# Designing a minibinder against a colicin D immunity domain

The binder covers an acidic, helical face of its target, along with neighbouring loops and the tip of the N-terminus. The target is a colicin D immunity protein domain-containing protein from a Gammaproteobacteria bacterium.

Target sequence: MITINLRESLIDLLRIIASVDEQLNYEKRVPIENVLDELICGWFDDLYNPNTTLFETAFNSQERRELDRFNYFFEKYVESIPDSPKLIDLQTSDEWKKIQSLANDTINKCGWDE

Starting binder, a helical protein of 81 residues: GEEEIERKIEKYKAAARLGAVVLESDDPEYRRIAGGAIIGVLRVLLPYFQEQLKHPLSKEMRRRARYTVNKIKILIAELQQ

The two are predicted to dock like this:
């Protein structure tokens, strides 16, 4: 069942982006054709809507600055990634490794590393 | 072109927001009626996106269309429960 909690959903997605193991576990849990599509579109189309009241209620100003920083680099690095690579190929990509590192840095700076 | 696909994605997003509200309701008559109406919209949108994926699209738009097809299927299944 989908219960929409923006804060929980966005942090969960960021944790998956940050972790090779979480990406592999995600692939096993959900009947999806491509993990990259889910992570990119889940972020850009569904969850990262910074100019909405819901988003401003879900995250404080420091958290929003960190998420905006992540979004800026995520968008830039994703441009270099091929359309729908297999997960194993994605995980060897220098650009994806940078995105993973940035996601982990964002998690740590916001105190979401539980 | 891709402007029309963008408008259809926005229509899906609006239907999905309403679907989320319906799925949280405890009223079975409301779920049946409102859920059925949302399923009707989703069943028009699904073949539209499936057809667009048969033709050339930008990398970004192809990714978004594939994603939207998957989400439509999941939402229909959830609304039918």
């Amino acid at each position: 069942m989908i219960t929409i909690n923006l804060r929980e959903s966005l942090i969960d997605l960021l944790r998956i982006i940050a972790s090779v193991d979480e990406q592999l576990n995600y692939e096993k849990r959900v009947p999806i054709e491509n993990v990259l599509d889910e992570l990119i579109c889940g972020w850009f189309d569904d969850l990262y809507n910074p100019n909405t009241t819901l988003f401003e209620t879900a995250f404080n100003s420091q958290e929003r600055r960190e998420l905006d920083r992540f979004n800026y680099f995520f968008e830039k690095y994703v441009e270099s990634i091929p359309d729908s690579p297999k997960l194993i190929d994605l995980q060897t990509s220098d650009e994806w490794k940078k995105i993973q590192s940035l996601a982990n840095d964002t998690i740590n700076k916001c105190g979401w590393d539980e | 072109g891709e402007e029309e696909i963008e408008r259809k994605i926005e229509k899906y997003k609006a239907a999905a927001r309403l679907g989320a509200v319906v799925l949280e309701s405890d009223d079975p008559e409301y779920r049946r009626i409102a859920g059925g109406a949302i399923i009707g919209v989703l069943r028009v949108l699904l073949p539209y996106f499936q057809e667009q994926l048969k033709h050339p699209l930008s990398k970004e738009m192809r990714r978004r269309a594939r994603y939207t097809v998957n989400k439509i299927k999941i939402l229909i299944a959830e609304l039918q429960q």

Every structure and every effect on binding here comes from computer prediction, not from measurement. Each step makes one or more swaps in the parent sequence, meaning the best design so far, and is compared with it.

## Step 1: K13Y + R63V

Q: What happens with tyrosine at binder position 13 and valine at 63?

A: The modelled interaction gets far weaker, and the parent sequence stays. In the parent, Lys13 on helix 1 forms a salt bridge and a backbone hydrogen bond with target Asp45. Arg63 on helix 3 pairs with target Asp37 and rests against Ile40 and Cys41. The variant cannot be placed reliably, so its contacts are unknown. Losing positive charges that face aspartates is a plausible cause, though neither swap can be singled out.

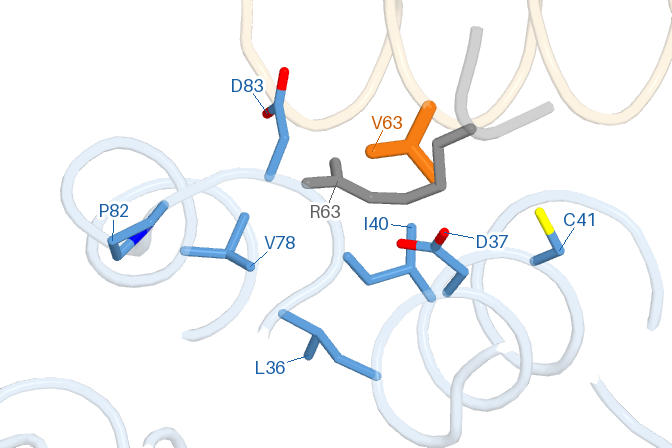
R63V is shown near target Asp37, Ile40, Cys41 and Asp83, with the old side chain gray, the new one orange and target residues blue. In every panel, a dashed line is a polar contact in that particular model; the text follows the consensus of the predictions, so the two can differ.

## Step 2: E60K

Q: What does reversing the charge at position 60, on the binder's helix 3, do?

A: It is predicted to strengthen binding, and E60K joins the parent sequence. Glu60 has no stable contact, and Lys60 only grazes target Glu79. However, binder Arg63 gains a salt bridge to target Asp83, and binder Tyr67 now leans on target Asp37. The likely benefit is less repulsion near an acidic surface.

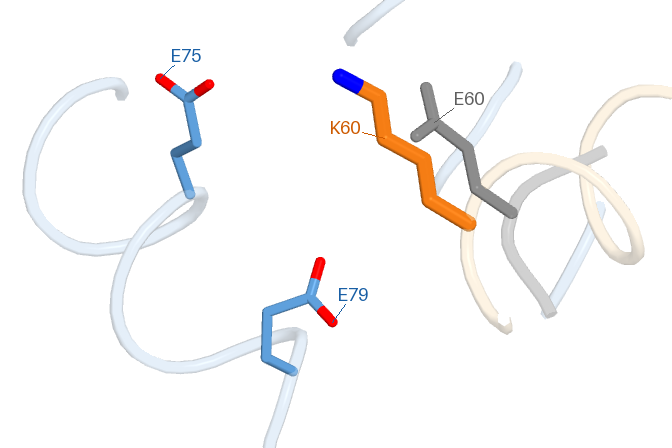
E60K is shown with target Glu75 and Glu79.

## Step 3: K13N + R64Y

Q: How does the binder fare with asparagine at 13 and tyrosine at 64?

A: Predicted binding weakens sharply, so both swaps are dropped. Binder Lys13 and Arg64 each form a salt bridge with target Asp45, reaching it from helices 1 and 3. Neither replacement is charged, and no dependable binding position emerges. Asp45 probably needs a positive partner, but the pair does not reveal which matters more.

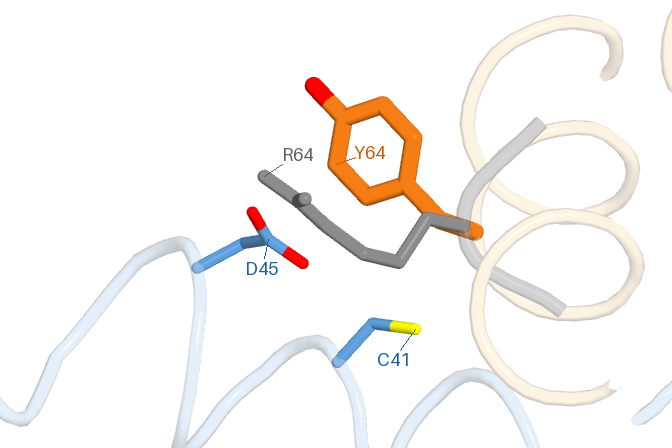
R64Y is shown with target Cys41 and Asp45, the variant laid onto the earlier design's pose.

## Step 4: K71R

Q: Does exchanging lysine for arginine at binder position 71 matter?

A: The modelled interaction gets stronger, and K71R is carried forward. Arg71 on helix 3 keeps the lysine's salt bridge to target Glu38 and also lies against target Met1. On helix 1, binder Ala16 and Arg17 settle onto target Ile2, and binder Glu24 onto Ile4, while binder Lys59 loses its hydrogen bond to the target's Ile81 backbone. Arginine's broad, flat tip may help seat the target's N-terminus.

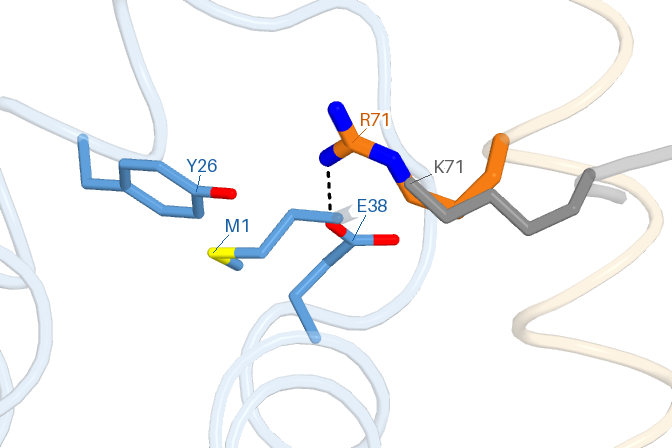
K71R is shown with target Met1, Tyr26 and Glu38.

## Step 5: G40P

Q: What follows from a proline at position 40, in the binder's helix 2?

A: Predicted binding is about the same, and the parent sequence keeps its glycine. Neither residue has a lasting contact with the target. Proline often disturbs helices, but any such effect here does not show in the outcome.

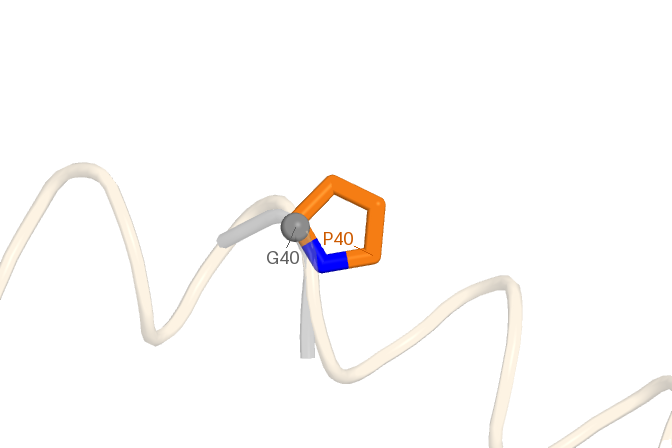
G40P is shown, with no target residue close enough to draw.

## Step 6: E24Q + H55K

Q: What do glutamine at binder position 24 and lysine at 55 do together?

A: They are predicted to weaken binding and are not kept. Gln24 rests on target Ile4 just as Glu24 does, and loop position 55 stays clear of the target. Binder Lys59 gains hydrogen bonds to the target backbone at Glu79 and Ile81, but binder Arg17 leaves target Ile2 and binder Tyr67 leaves Gly42. The contacts of the swapped residues themselves do not explain the decline.

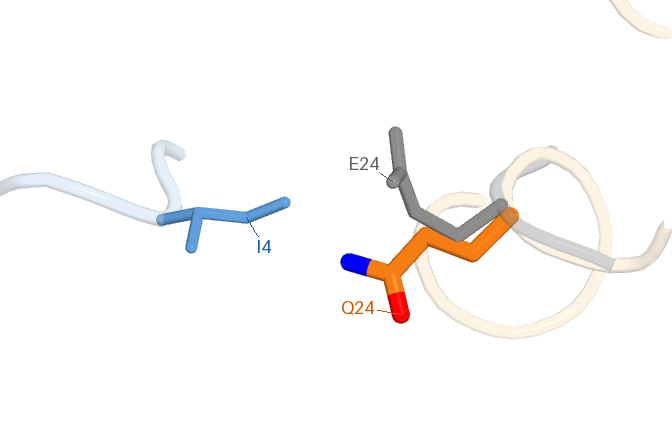
E24Q is shown with target Ile4, the old binder laid onto the new pose.

## Step 7: E24R + K59Q

Q: What if binder position 24 becomes arginine and 59 becomes glutamine?

A: The modelled interaction gets weaker, leaving the parent sequence in place. Arg24 gives up target Ile4 and merely brushes Ile2. Gln59, on helix 3, loses the lysine's contact with target Asp83 and only skims Val78, Glu79 and Ile81. Binder Ala16 and Arg17 also come off target Ile2. A looser N-terminal contact or the lost charge at 59 could be responsible.

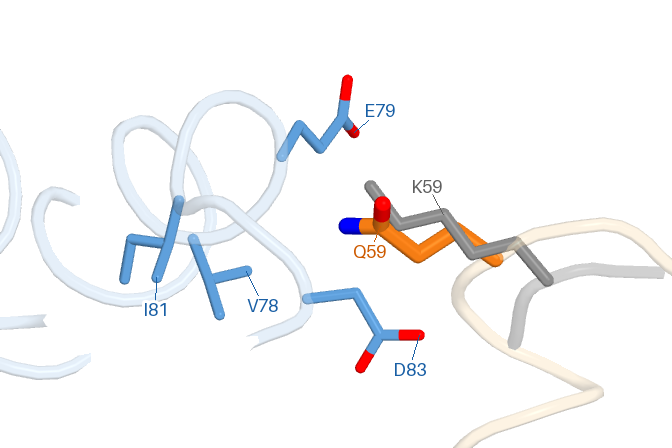
K59Q is shown with target Val78, Glu79, Ile81 and Asp83.

## Step 8: A20Y + Y67H

Q: How do tyrosine at binder position 20 and histidine at 67 compare with the parent?

A: A large loss of binding is predicted, and both are discarded. Binder Tyr67 spreads across target Asp37, Glu38, Cys41, Gly42 and Asp46, and hydrogen-bonds to Asp46 and the Met1 backbone. The smaller His67 hydrogen-bonds to Glu38 and Asp46 but lets go of Met1, Asp37 and Gly42. On helix 1, Ala20 sits against target Thr3, whereas bulky Tyr20 meets Ile2 instead. Either change could contribute.

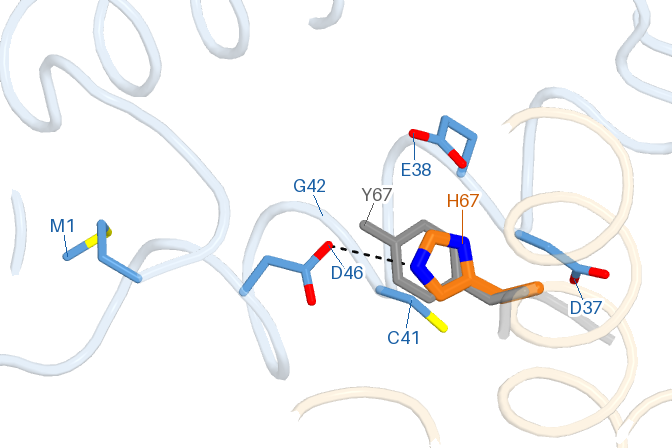
Y67H is shown with target Met1, Asp37, Glu38, Cys41, Gly42 and Asp46.

## Step 9: R71M

Q: What is the effect of methionine at binder position 71?

A: It is predicted to weaken binding, so Arg71 stays. Methionine is long but uncharged, and it keeps neither the salt bridge to target Glu38 nor the packing against Met1. Binder Ala16 also loses target Ile2. Length alone seems insufficient here.

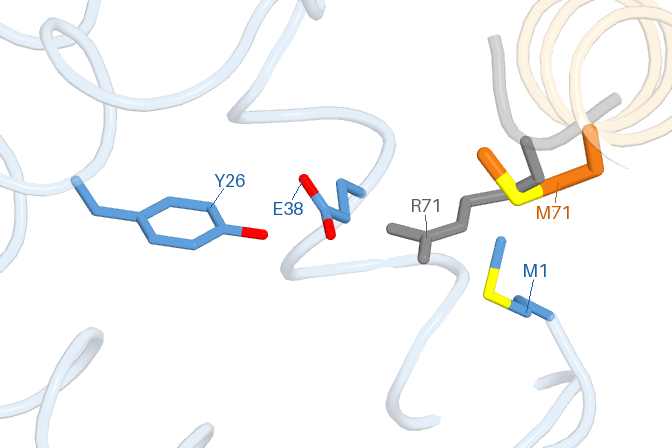
R71M is shown with target Met1, Tyr26 and Glu38.

## Step 10: K11R

Q: What does arginine in place of lysine do at position 11, on the binder's helix 1?

A: The modelled interaction is essentially unchanged, and the swap is not adopted. The charge is preserved, and neither side chain engages the target. A new contact between binder Ile74 and target Ile32 brings no clear benefit.

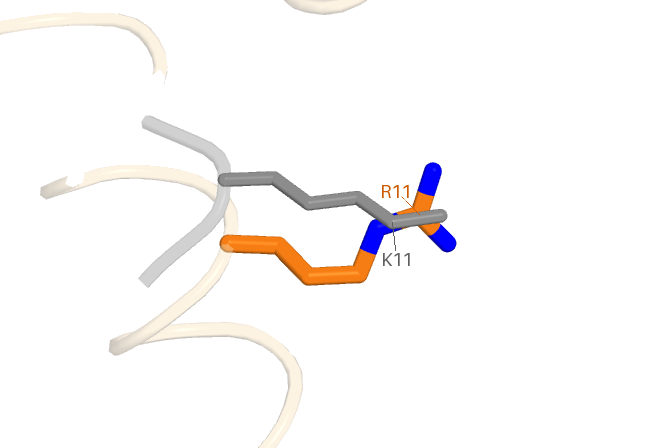
K11R is shown, with no target residue near enough to draw.

## Step 11: G40P + N70A

Q: What happens when proline at binder position 40 is combined with alanine at 70?

A: The pair is predicted to strengthen binding, and both swaps enter the parent sequence. Pro40 remains away from the target. On helix 3, Asn70 lightly touches target Ile32, Glu33 and Glu38, and Ala70 still grazes Ile32 and Glu38. Since G40P alone makes little difference, N70A probably supplies the gain, perhaps with the proline's help. No new contact explains it, though alanine suits helices better than asparagine does.

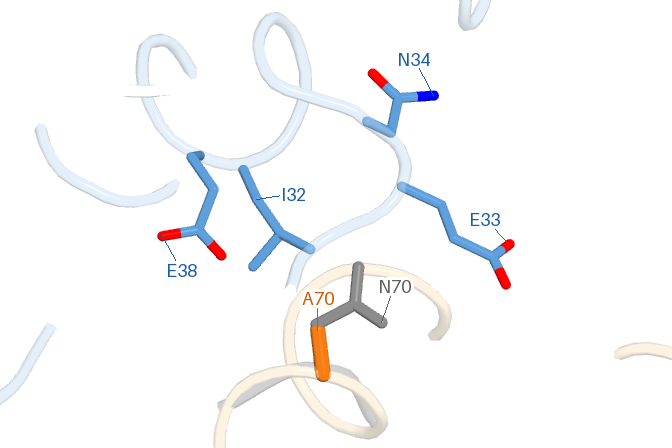
N70A is shown with target Ile32, Glu33, Asn34 and Glu38.

## Step 12: V21A

Q: Does trimming valine to alanine at binder position 21 change anything?

A: Predicted binding holds roughly level, and the parent sequence retains Val21. Both side chains sit on helix 1 at the fringe of target Ile4, so the valine's extra carbons appear to add little.

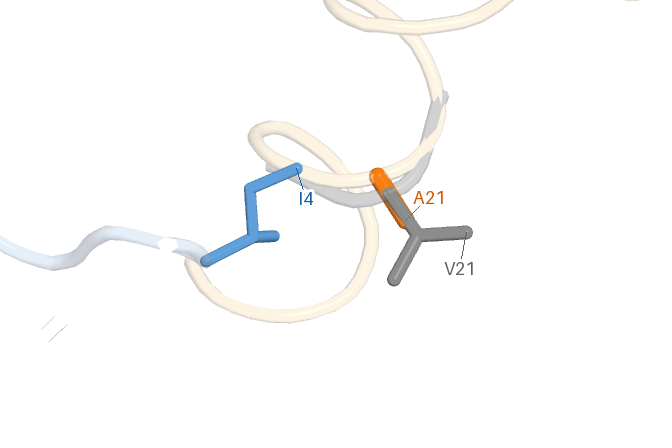
V21A is shown with target Ile4.

## Step 13: A20I + R63H

Q: How does the binder respond to isoleucine at 20 and histidine at 63?

A: The modelled interaction gets much weaker, and neither swap survives. His63 hydrogen-bonds to target Asp37 and contacts Leu36, Ile40 and Asp83, but this shorter, mostly neutral residue lacks the arginine's salt bridges to Asp37 and Asp83. Ile20 loses the alanine's contact with target Thr3, and other binder contacts with Met1, Ile2 and Ile4 fall away. A new salt bridge from binder Lys60 to target Glu75 does not compensate. Both swaps are plausible causes.

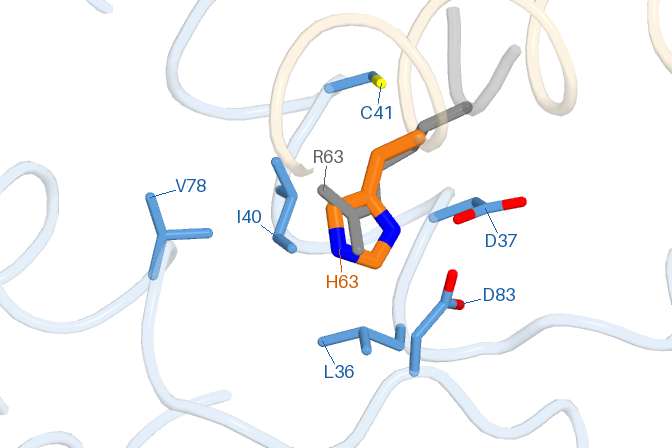
R63H is shown with target Leu36, Asp37, Ile40, Cys41 and Asp83.

## Step 14: Y67H

Q: What does histidine at binder position 67 do on its own?

A: Weaker binding is predicted, so Tyr67 remains. His67 again hydrogen-bonds to target Glu38 and Asp46 while losing Met1, Asp37 and Gly42, which suggests that its ring covers too little surface. The drop is smaller than in step 8, hinting that A20Y adds harm there, although the parent sequences differ.

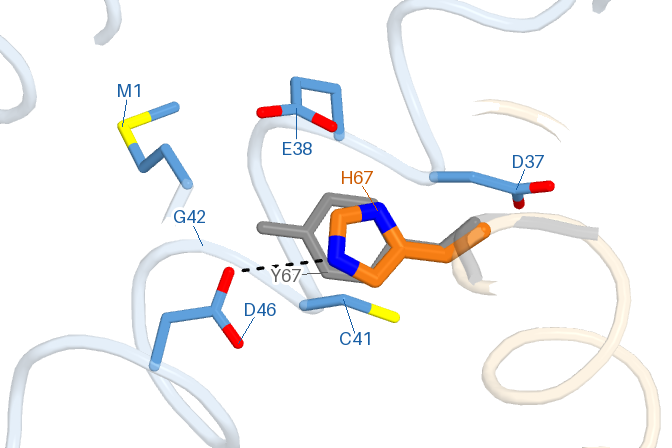
Y67H is shown among target Met1, Asp37, Glu38, Cys41, Gly42 and Asp46.

## Step 15: R17E + Q80E

Q: What comes of glutamates at binder positions 17 and 80?

A: The modelled interaction gets weaker, and the pair is set aside. Glu17 lies against target Ile2 as Arg17 does, and position 80, late in helix 3, has no stable contact either way. The contacts offer no explanation, but a more negative binder may be less attracted to this acidic target.

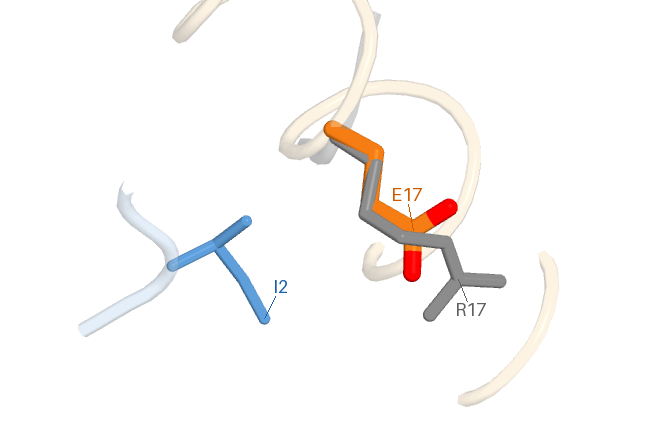
R17E is shown with target Ile2.

## Step 16: Y67M

Q: How does methionine fare at binder position 67?

A: It is predicted to weaken binding greatly, and the parent sequence stands. Met67 still touches target Asp37, Glu38 and Cys41, but the tyrosine's hydrogen bonds to Asp46 and the Met1 backbone vanish. The binder shifts, losing helix 1 contacts with target Ile2 and Ile4, although its Arg71 finds target Asp46. Histidine costs less, so a ring that can hydrogen-bond seems valuable here.

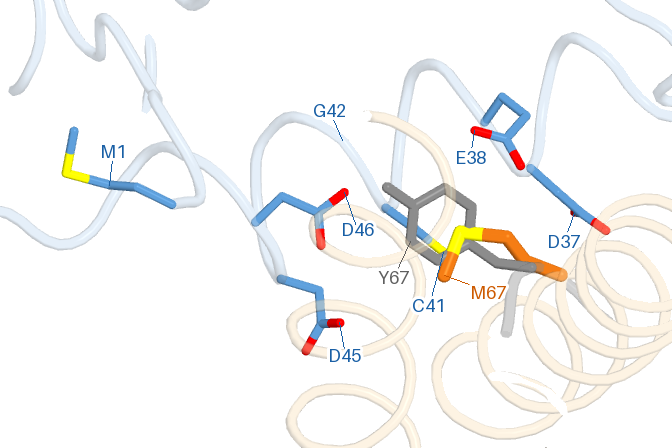
Y67M is shown with target Met1, Asp37, Glu38, Cys41, Gly42 and Asp46.

## Step 17: V21M + R71M

Q: What do methionines at both binder positions 21 and 71 do?

A: Predicted binding falls steeply, and neither swap is kept. In this parent, Arg71 pairs with target Glu38, rests on Met1 and hydrogen-bonds to Tyr26, whereas Met71 only brushes Glu38. Met21 loses the valine's faint contact with target Ile4, and binder Ala16 and Arg17 leave Ile2. R71M alone is unfavorable in step 9, but the larger drop here could reflect V21M or the changed parent.

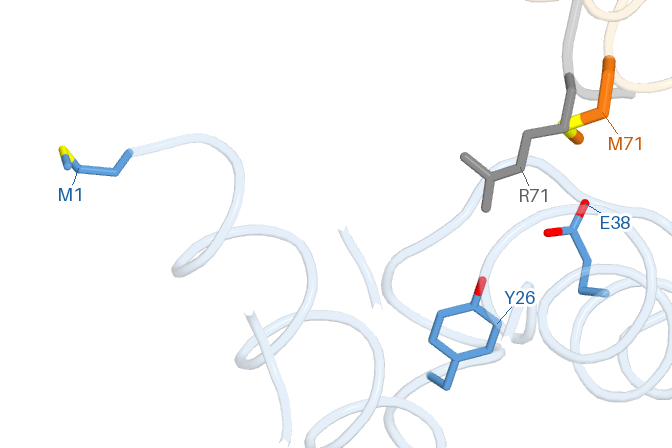
R71M is shown beside target Met1, Tyr26 and Glu38.

## The resulting design: E60K + K71R + G40P + N70A

The best design is the one from step 11. Its modelled interaction is far stronger than that of the starting binder, and its interface is predicted with confidence.

Final sequence: GEEEIERKIEKYKAAARLGAVVLESDDPEYRRIAGGAIIPVLRVLLPYFQEQLKHPLSKKMRRRARYTVARIKILIAELQQ

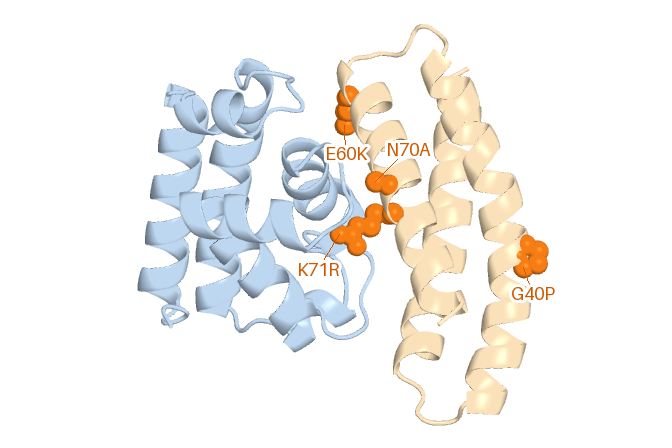
The whole final complex is shown with the target pale blue, the binder pale orange and the side chains that differ from the start as orange spheres.

## What this target wants from a binder

The predictions favor positive side chains facing the target's acids. Binder Arg63 and Arg66 meet target Asp37 and Asp83, while binder Lys13 and Arg64 meet Asp45. This support is indirect, since Arg66 is never varied and the others change only in pairs. Single swaps give firmer evidence: lysine is preferred to glutamate at 60, and arginine to lysine or methionine at 71, opposite target Glu38.

At the centre, binder position 67 does best with tyrosine, which covers the surface around target Cys41 and hydrogen-bonds to Asp46 and the Met1 backbone. Binder Ala16, Arg17, Ala20 and Glu24 hold the target's Ile2, Thr3 and Ile4, and binder Ile74 rests on Pro31. Alanine appears to suit binder position 70, at least alongside Pro40.

The predictions argue against removing the interface's positive charges or replacing Tyr67 and, more tentatively, against adding negative charge or bulk at position 20. An extra hydrogen bond is no guarantee of progress: the one from binder Lys59 to the target's Ile81 backbone recurs in variants predicted to bind more weakly.